A proline, the middle one of three in a row, marks the site studied here on a cyclase from the PVC group of bacteria. The proline loop leads into a strand and lies near other strands and a helical stretch. The binder is a nanobody of 124 residues. All structures are models, and every effect on binding is a computed estimate that no experiment has checked.

Target sequence, possibly one domain of the protein: MPHLLVHHKVKDFPTWKAGYDDHKHARDAAGLKELHLLQGAEDPNDVVLLFAAEDLGKMREFLGSDDLKDTMARLGVVPPPLLVELA

Starting nanobody: QVQLQESGGGLVQAGESLRLSCAASGGTSSLLLMGWFRQAPGKEREFVASIQLGFDVPYAMDFVKGRFTISRDNSKNTLYLQMNSLKPEDTAVYYCAAIDRSHIGTAPYKFDYWGQGTQVTVSS

Here is the predicted structure of the unmutated complex.
């Protein structure tokens, strides 16, 4: 099953987390299942996410969407996000 | 050792276009992401746009949205920045940068490779 690794810094984890949780419907529609959400040991604003990706086509469409880009900016993601497709 | 070489900068009038190129050489199969930064006189270096290698998802900052397009030619290991509708505020040295696969999951991540920069000057 394909996986997606997401790594980015956020300005404020509690603010980001609340908006991340509110955006779950978009991830569900993209076939992304959260397996892990981790914070950096030395910086809680460093975020690493691992997803199972059920549909690569839907995932790639979502990753390129204005919805995700606008949401990341609104939630204080420090650009650029690192997005790695894994097998 | 990955090396990045920018080209395509120059002097143009406001409203004109330029296309920047970044040629990548040496060990480039290990790269995860390539991008562009810029630094104007007296300002800190700022992120402009990036593209994830592999599935080519672009990301660009709002201040350039609709005007700048990032792309690449996989066969030539070349990253492009098409800059349209240029404004005097876009005047800066533009740098190509890349993240190596060896830093997957490393926090905080950083850009491992940088070019020397190419000057873009936009006159009114």
């Amino acid at each position: 099953m394909p996986h997606l690794l997401v790594h980015h810094k956020v300005k404020d984890f509690p603010t980001w987390k609340a908006g991340y949780d509110d955006h779950k419907h978009a991830r569900d529609a993209a076939g992304l299942k959260e397996l892990h959400l981790l914070q950096g040991a030395e910086d809680p604003n460093d975020v690493v996410l691992l997803f199972a990706a059920e549909d690569l086509g839907k995932m790639r469409e979502f990753l390129g969407s204005d919805d995700l880009k606008d949401t990341m900016a609104r939630l204080g993601v420090v650009p650029p996000p690192l997005l790695v497709e894994l097998a | 050792q990955v090396q990045l070489q920018e080209s395509g900068g120059g002097l143009v009038q406001a409203g004109e276009s330029l296309r920047l190129s970044c040629a990548a050489s040496g060990g480039t199969s290990s790269l995860l992401l390539m991008g562009w930064f810029r630094q104007a006189p007296g300002k800190e270096r700022e992120f402009v746009a990036s593209i994830q290698l592999g599935f080519d998802v672009p990301y660009a900052m709002d201040f350039v949205k609709g005007r700048f397009t990032i792309s690449r030619d996989n066969s030539k290991n070349t990253l492009y920045l098409q800059m349209n509708s240029l404004k005097p505020e876009d005047t800066a040295v533009y740098y190509c940068a890349a993240i190596d696969r060896s830093h997957i999951g490393t926090a905080p991540y950083k850009f491992d490779y940088w070019g020397q920069g190419t000057q873009v000057t936009v006159s009114s």

Residues are numbered sequentially along each chain, without an antibody numbering scheme. In the starting model, the nanobody's Phe47, Ser50 and Phe111 gather around target Pro80. CDR1 rests on the proline loop and the strand that follows, CDR2 spans that strand and the helix containing Arg60 and Leu63, and CDR3 reaches His7. Substitutions are always in the nanobody, and each variant is made from and compared with the running best, initially the starting design.

L33R replaces a CDR1 leucine that lies against target Pro80 and Leu82. Predicted binding is much weaker, and the variant is dropped. The model finds no reliable placement for the nanobody, so new contacts cannot be read. A long, charged side chain probably fits poorly against these nonpolar residues, which offer nothing to offset its loss of water.

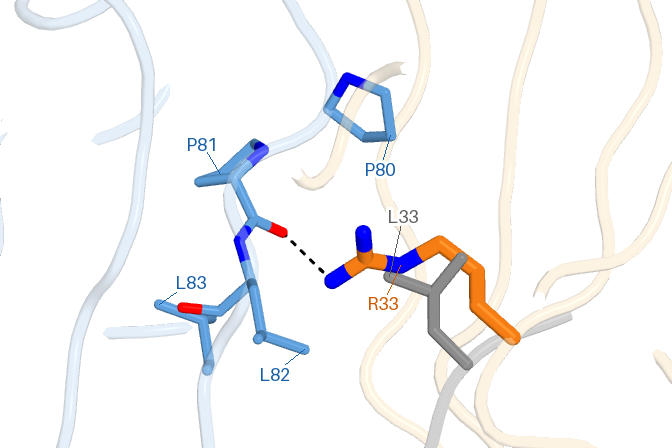
L33R beside target Pro80, Pro81, Leu82 and Leu83, with the old side chain in gray, the new one in orange and the target's residues in blue. In every panel, a dashed line is a polar contact in that particular model; a bond that most other predictions lack is treated as absent in the text.

F55I alters a CDR2 phenylalanine that contacts target Arg60, Leu63, Leu83 and Glu85. Predicted affinity is about the same, and Phe55 stays. The isoleucine only grazes those residues, and the contacts do not explain why the looser fit costs so little.

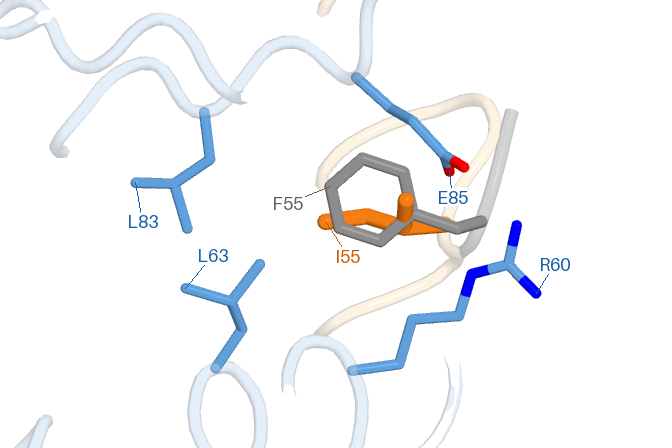
F55I with target Arg60, Leu63, Leu83 and Glu85.

Gln52, also in CDR2, hydrogen-bonds to the backbone of target Pro81 and Leu83 and rests against Leu83. Replacing it through Q52I is expected to hurt greatly, so the glutamine is kept. No dependable model of the complex emerges. Isoleucine has no polar side-chain atoms and would presumably leave the exposed edge of the target strand without a partner.

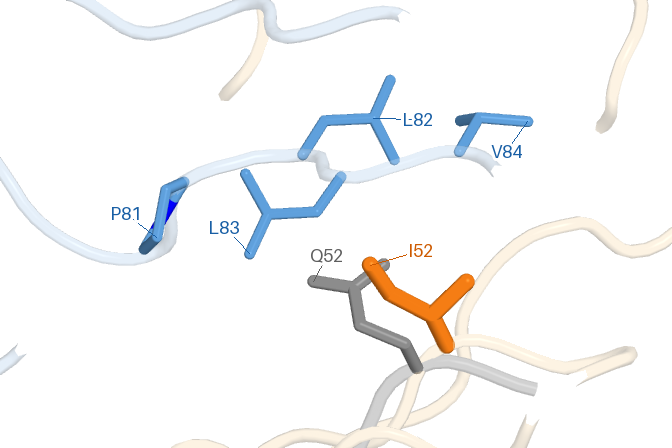
Q52I with the target segment from Pro81 to Val84.

Q52M exchanges the same backbone-binding glutamine for a flexible side chain of similar length. Predicted affinity is far lower, and the variant is set aside. The nanobody's position is again uncertain. Methionine has the reach of glutamine but lacks its amide, which suggests that filling the space is not enough.

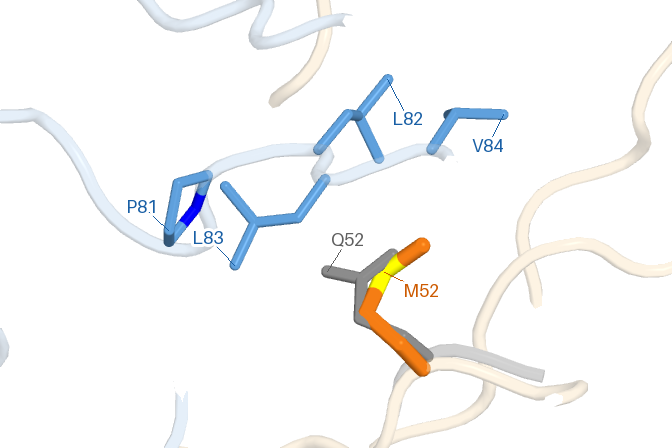
Q52M alongside target Pro81, Leu82, Leu83 and Val84.

With Q52Y, an aromatic ring bearing a hydroxyl takes the glutamine's place against target Pro81 and Leu83. The result is much weaker predicted binding, and the starting design remains the running best. This complex cannot be modeled with confidence either. Tyrosine can form hydrogen bonds, but its hydroxyl sits at the end of a bulky, rigid ring and probably cannot reproduce the amide's geometry.

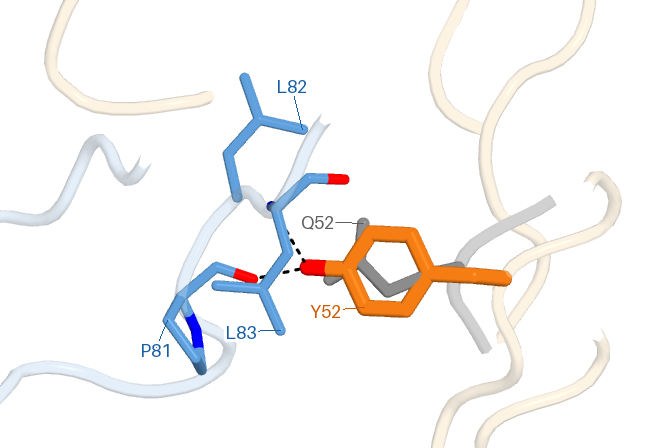
Q52Y next to target Pro81, Leu82 and Leu83.

G54Q+A107L changes two loops at once. Gly54 in CDR2 has no consistent contact with the target, and Ala107 in CDR3 only brushes target His7 and Asp46. The pair is expected to help and becomes the running best. Gln54 hydrogen-bonds to the backbone of target Glu85 and, through its own backbone, to Arg60, while Leu107 settles against His7 and Val48. Nanobody Ile104 also gains contact with target Val84, although Thr106 loses a backbone hydrogen bond to His7 and Tyr59 leaves Pro81. Both larger side chains plausibly reach surface that was unused, but their contributions cannot be separated.

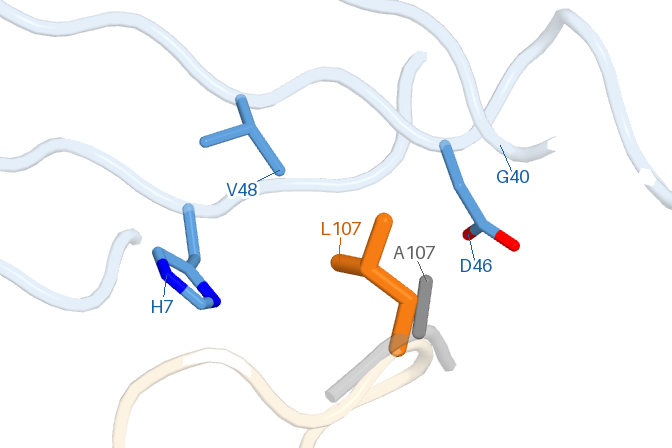
A107L with target His7, Gly40, Asp46 and Val48.

G105R adds a long, positive side chain at a CDR3 glycine that has no steady partner on the target. Predicted binding is essentially unchanged, and the substitution is not adopted. Arg105 finds no lasting partner either and may simply face the solvent. Nearby, nanobody Pro108 comes into contact with target Asp46.

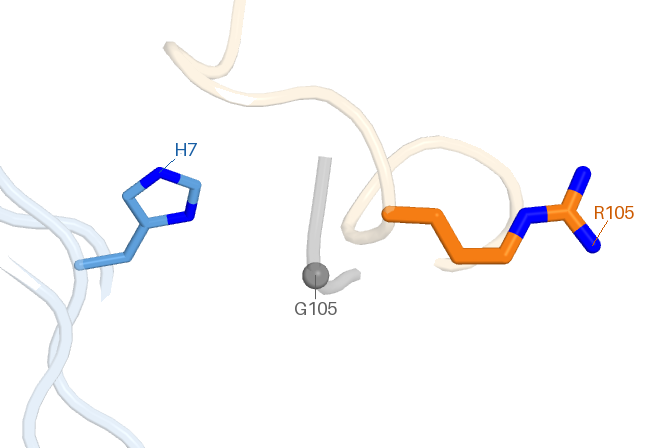
G105R near target His7.

Q54N shortens by one methylene group the glutamine that is hydrogen-bonded to target Arg60 and Glu85. Predicted affinity is lower, so Gln54 is retained. Asparagine loses those bonds and merely skims Leu83, Val84 and Glu85, and new contacts from nanobody Tyr59 to target Met72 and Pro81 do not make up the difference. Because the amide is preserved, insufficient reach is the likely cause.

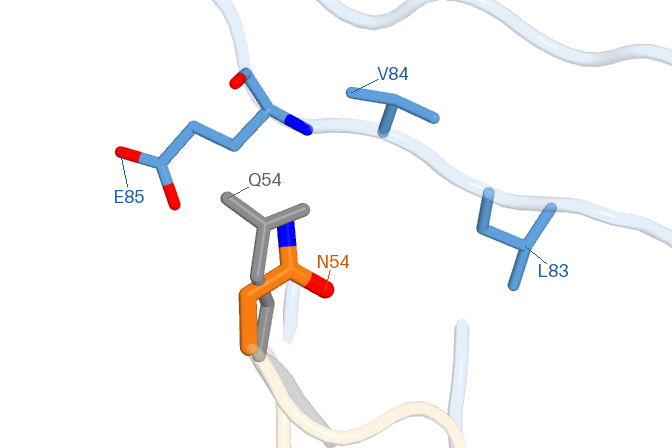
Q54N with target Leu83, Val84 and Glu85.

Ser50 is a small CDR2 residue lying directly against target Pro80. Enlarging it through S50M is expected to hurt substantially, and the serine stays. Methionine touches both Pro80 and Pro81, but nanobody Leu33 loses contact with Pro80 and Gln52 loses its hydrogen bond to the backbone of target Leu83. The added bulk seems to wedge the surfaces apart, gaining local contact at the expense of its neighbors.

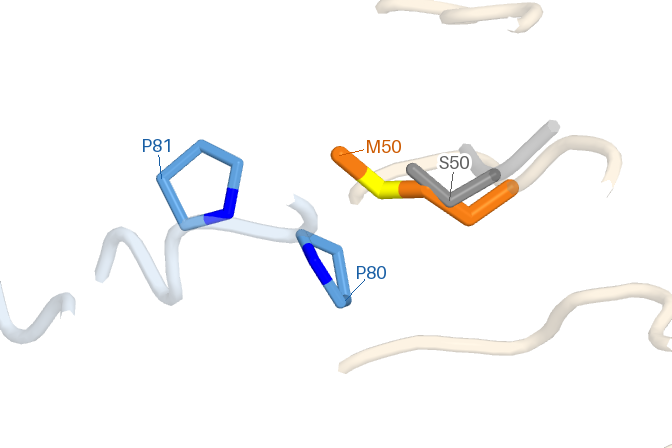
S50M against target Pro80 and Pro81.

L32F+F55L adds an aromatic ring in CDR1 and removes one from CDR2. Leu32 lies on target Leu82 and Val84, and in the running best Phe55 covers Leu4, Met59, Arg60, Leu63, Leu83, Val84 and Glu85. Predicted binding is weaker, and neither substitution is carried forward. Phe32 keeps the leucine's partners, whereas Leu55 holds only Leu83 and Glu85. The hydrogen bonds from nanobody Gln52 to Pro81 and from Gln54 to Arg60 disappear, as does the contact of Ser50 with Pro80, although Lys65 forms a salt bridge with target Asp66. A shift in the seating of CDR2 may be responsible. Since isoleucine was tolerated at position 55 earlier, the loss of that ring cannot be assumed to be the cause.

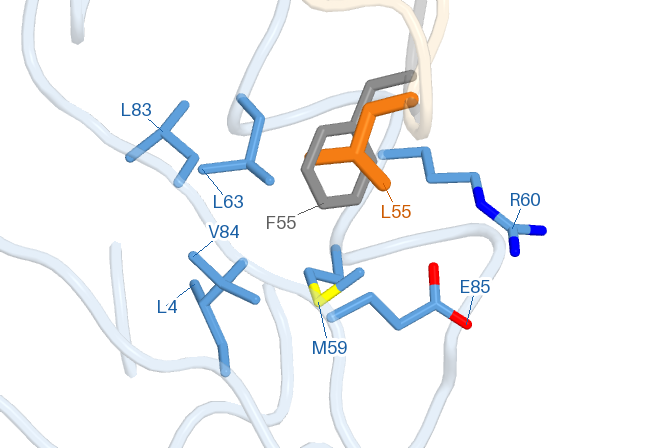
F55L with target Leu4, Met59, Arg60, Leu63 and the stretch from Leu83 to Glu85.

V57I adds a methylene group to a CDR2 valine that rests on Leu63 and Gly64 of the target helix. Predicted affinity is higher, and this variant becomes the running best. Isoleucine has the same partners as valine. It may fill the space more closely, since glycine has no side chain and leaves a shallow spot on the helix that a nonpolar group can cover.

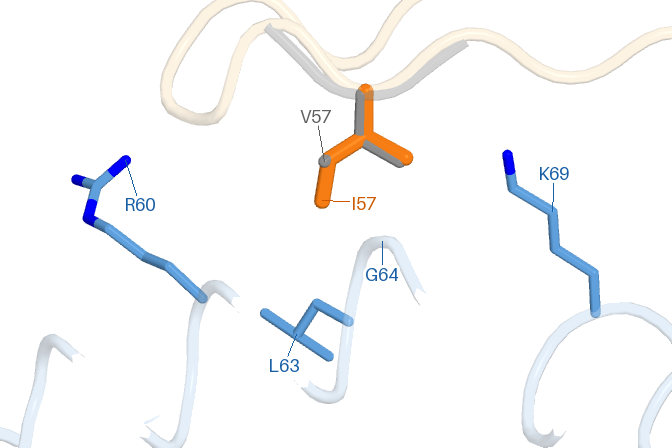
V57I with target Arg60, Leu63, Gly64 and Lys69.

Q52D puts a shorter, negatively charged residue in place of the glutamine that bonds to the backbone of target Pro81 and Leu83. It is expected to hurt and is not kept. Aspartate makes only glancing contact with Leu83, and the hydrogen bonds are gone, although nanobody Gln54 and Phe55 pick up contacts with target Glu85 and Leu4, respectively. A carboxylate cannot donate a hydrogen bond to a backbone carbonyl, and this, together with its shorter reach, probably explains the result.

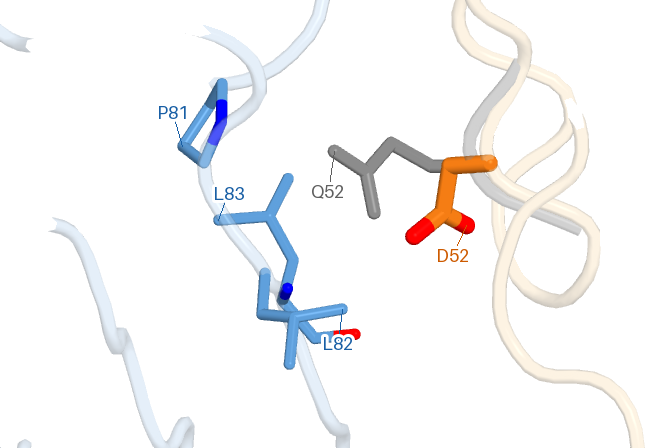
Q52D beside target Pro81, Leu82 and Leu83.

P58S replaces a CDR2 proline that has no persistent contact with the target. Predicted binding is stronger, and the substitution joins the running best. The backbone of Ser58 now hydrogen-bonds to target Lys69. In CDR3, Tyr109 gains a hydrogen bond from its backbone to target Asp46, while Leu107 slips off Val48. Removing the proline ring frees the backbone, which may matter more than the serine side chain does.

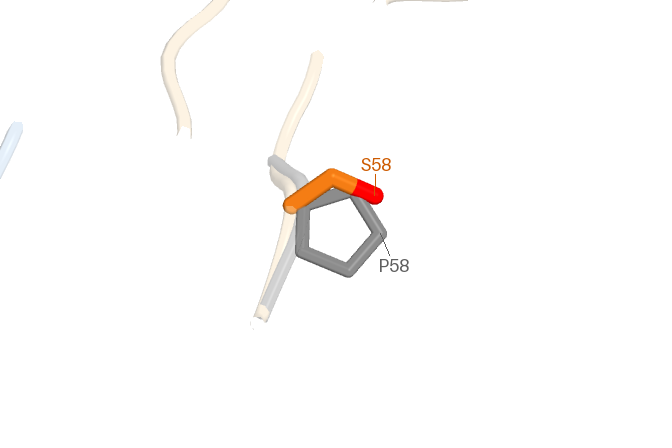
P58S, with no target residue near enough to be drawn.

Q52I is now made in this running best, where Gln52 still bonds to the backbone of target Pro81 and Leu83. Predicted affinity is much lower, and the glutamine remains. This time the contacts can be read: isoleucine stays against Leu83 but forms no hydrogen bonds. Nanobody Gln54 also loses its bond to target Arg60, Tyr109 its bond to Asp46, and Ile99 its contact with Leu82. Added packing by Phe55, Tyr59 and Leu107 does not compensate, which supports the idea that the amide holds the wider interface in register.

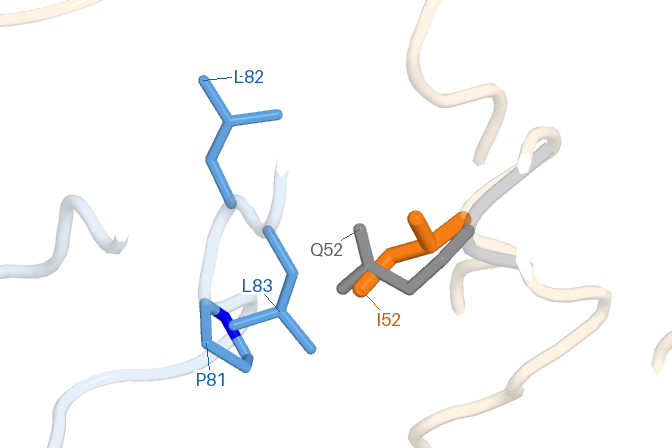
Q52I with target Pro81, Leu82 and Leu83.

S58L+T106S+L107F combines one substitution in CDR2 with two in CDR3. Ser58 has the backbone hydrogen bond to target Lys69, Thr106 lightly touches His7, and Leu107 lies against His7. Together they are expected to help, and all three enter the running best. Phe107 spreads across target His7, Gln39, Gly40, Asp46 and Val48. Nanobody Tyr109 gains contacts with target His8 and Lys9 and a hydrogen bond to the backbone of Leu82, while Leu33 loses Pro80. Ser106 remains marginal and Leu58 has no steady contact, so the Lys69 bond is evidently dispensable in this combination. The broad ring at position 107 is a plausible source of the gain, but this variant does not isolate it.

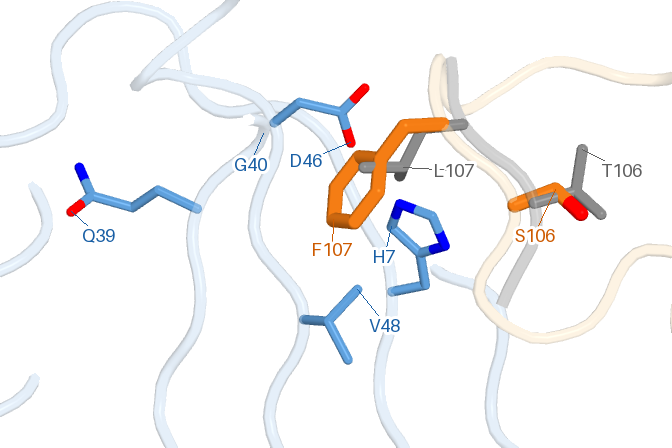
L107F and T106S with target His7, Gln39, Gly40, Asp46 and Val48.

S106Q lengthens the CDR3 serine that just reaches target His7. Predicted affinity hardly moves, and Ser106 is left in place. Glutamine makes the same faint contact, and neighboring Phe107 adds one with target Leu38. Position 106 appears to lie at the rim of the interface, where either polar side chain is acceptable.

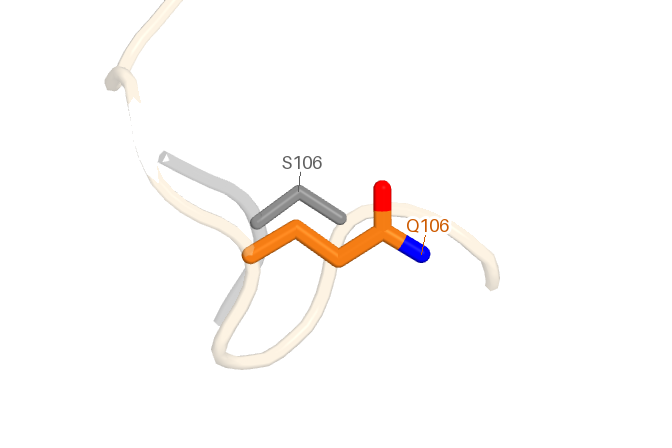
S106Q, shown without target residues because none lies close enough.

L33I+Y109R alters CDR1 and CDR3. Leu33 touches target Leu82. Tyr109 lies against His7, His8, Lys9 and Leu82, hydrogen-bonds to the backbone of Pro80 and Leu82, and bonds through its own backbone to Asp46. Predicted binding is far weaker, and the pair is discarded. Ile33 contacts both Pro80 and Leu82, but Arg109 keeps only the His7 contact and the bond to Pro80. Nanobody Leu32, Phe55 and Ile104 also lose target Val84, Met59 and Leu5, respectively. The tyrosine's removal is the likelier cause, since its ring and hydroxyl link separate parts of the site, although neither substitution is tested alone.

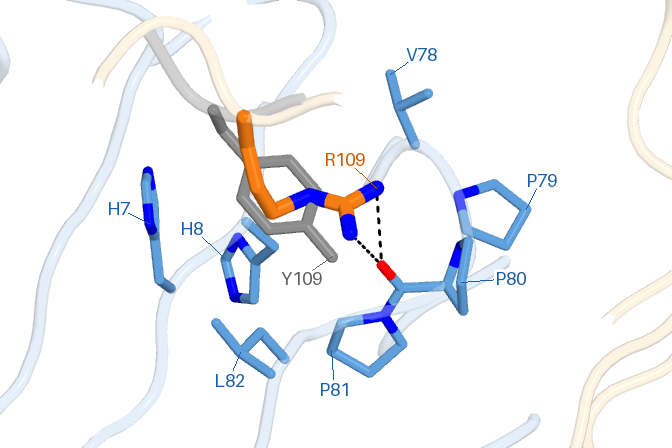
Y109R with target His7, His8 and the segment from Val78 to Leu82.

G105D places a negative charge at the CDR3 glycine, which now faintly touches target His7. It is expected to hurt severely, so Gly105 is kept. Aspartate makes no stable contact. Nanobody Ile104 loses target Val84 and Tyr109 loses His8 and Lys9, while Leu33 regains Pro80. Arginine was tolerated here in an earlier background, so a strict need for glycine is unlikely. Aspartate in particular may disturb the loop's shape, but the contacts do not show how.

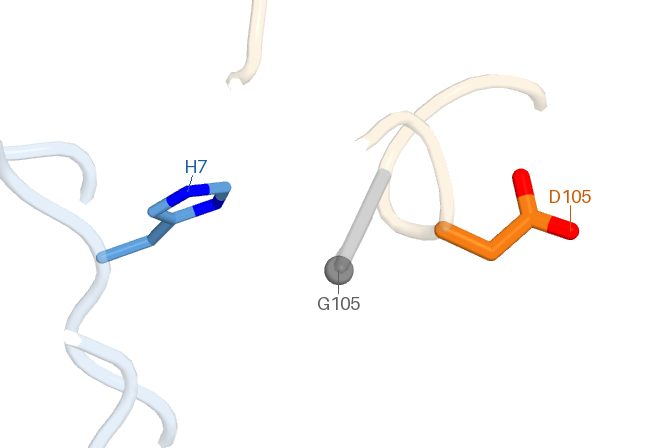
G105D near target His7.

Q52N+Q54R+F107A changes three residues that meet the target directly. Gln52 bonds to the backbone of target Pro81 and Leu83, Gln54 bonds to Arg60 and Glu85, and Phe107 covers the patch around His7 and Val48. Predicted affinity is far lower, and the running best is unchanged. Asn52 keeps only the bond to Leu83, Arg54 scarcely reaches the like-charged Arg60, and Ala107 just brushes Asp46. Nanobody Tyr109 also loses its bond to the backbone of target Leu82, and Leu32 leaves Val84. Each substitution removes interactions, so the loss cannot be assigned to any one of them.

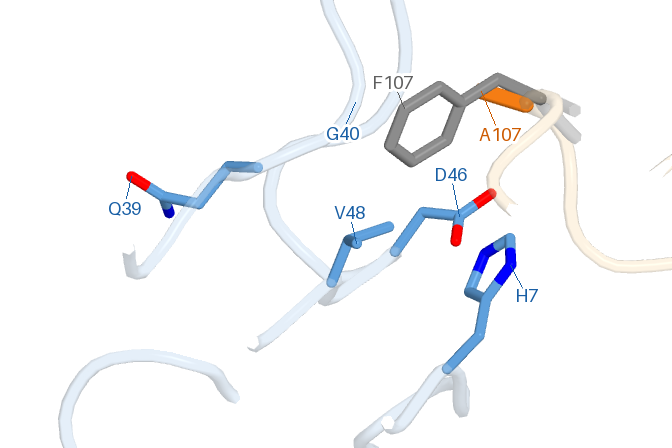
F107A with target His7, Gln39, Gly40, Asp46 and Val48.

The best design overall is the one produced by S58L+T106S+L107F. Relative to the start it carries G54Q+V57I+P58L+T106S+A107F. Its predicted binding is much stronger than that of the starting nanobody, and its interface is modeled with confidence, although nanobody Lys65 remains close to the like-charged target Lys69.

Final nanobody: QVQLQESGGGLVQAGESLRLSCAASGGTSSLLLMGWFRQAPGKEREFVASIQLQFDILYAMDFVKGRFTISRDNSKNTLYLQMNSLKPEDTAVYYCAAIDRSHIGSFPYKFDYWGQGTQVTVSS

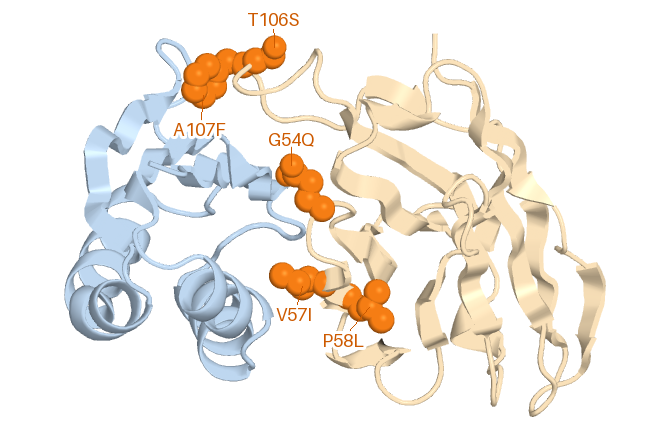
The whole final complex, with the target in pale blue, the nanobody in pale orange and the side chains that differ from the start as orange spheres.

For this target, the predictions favor a binder that pairs with the exposed backbone from Pro80 to Glu85 and surrounds those hydrogen bonds with nonpolar packing. Glutamine at nanobody position 52 is the clearest preference, as every replacement tried lowers predicted affinity. Glutamine also suits position 54, where asparagine appears too short. The target's proline loop and following strand are best met by a small residue at 50, aliphatic side chains at 32, 33, 99 and 104, and the untested but retained Phe47, Met61 and Phe111.

On the target helix, the models favor isoleucine at nanobody position 57 and a nonpolar residue at 55, with serine or leucine replacing the proline at 58. Around target His7 they favor phenylalanine at 107 and tyrosine at 109, although that evidence comes from combined substitutions, and position 106 accepts serine or glutamine. The changes they disfavor are arginine at 33, added bulk at 50, aspartate at 105 and anything that costs Gln52 its hydrogen bonds to the target backbone.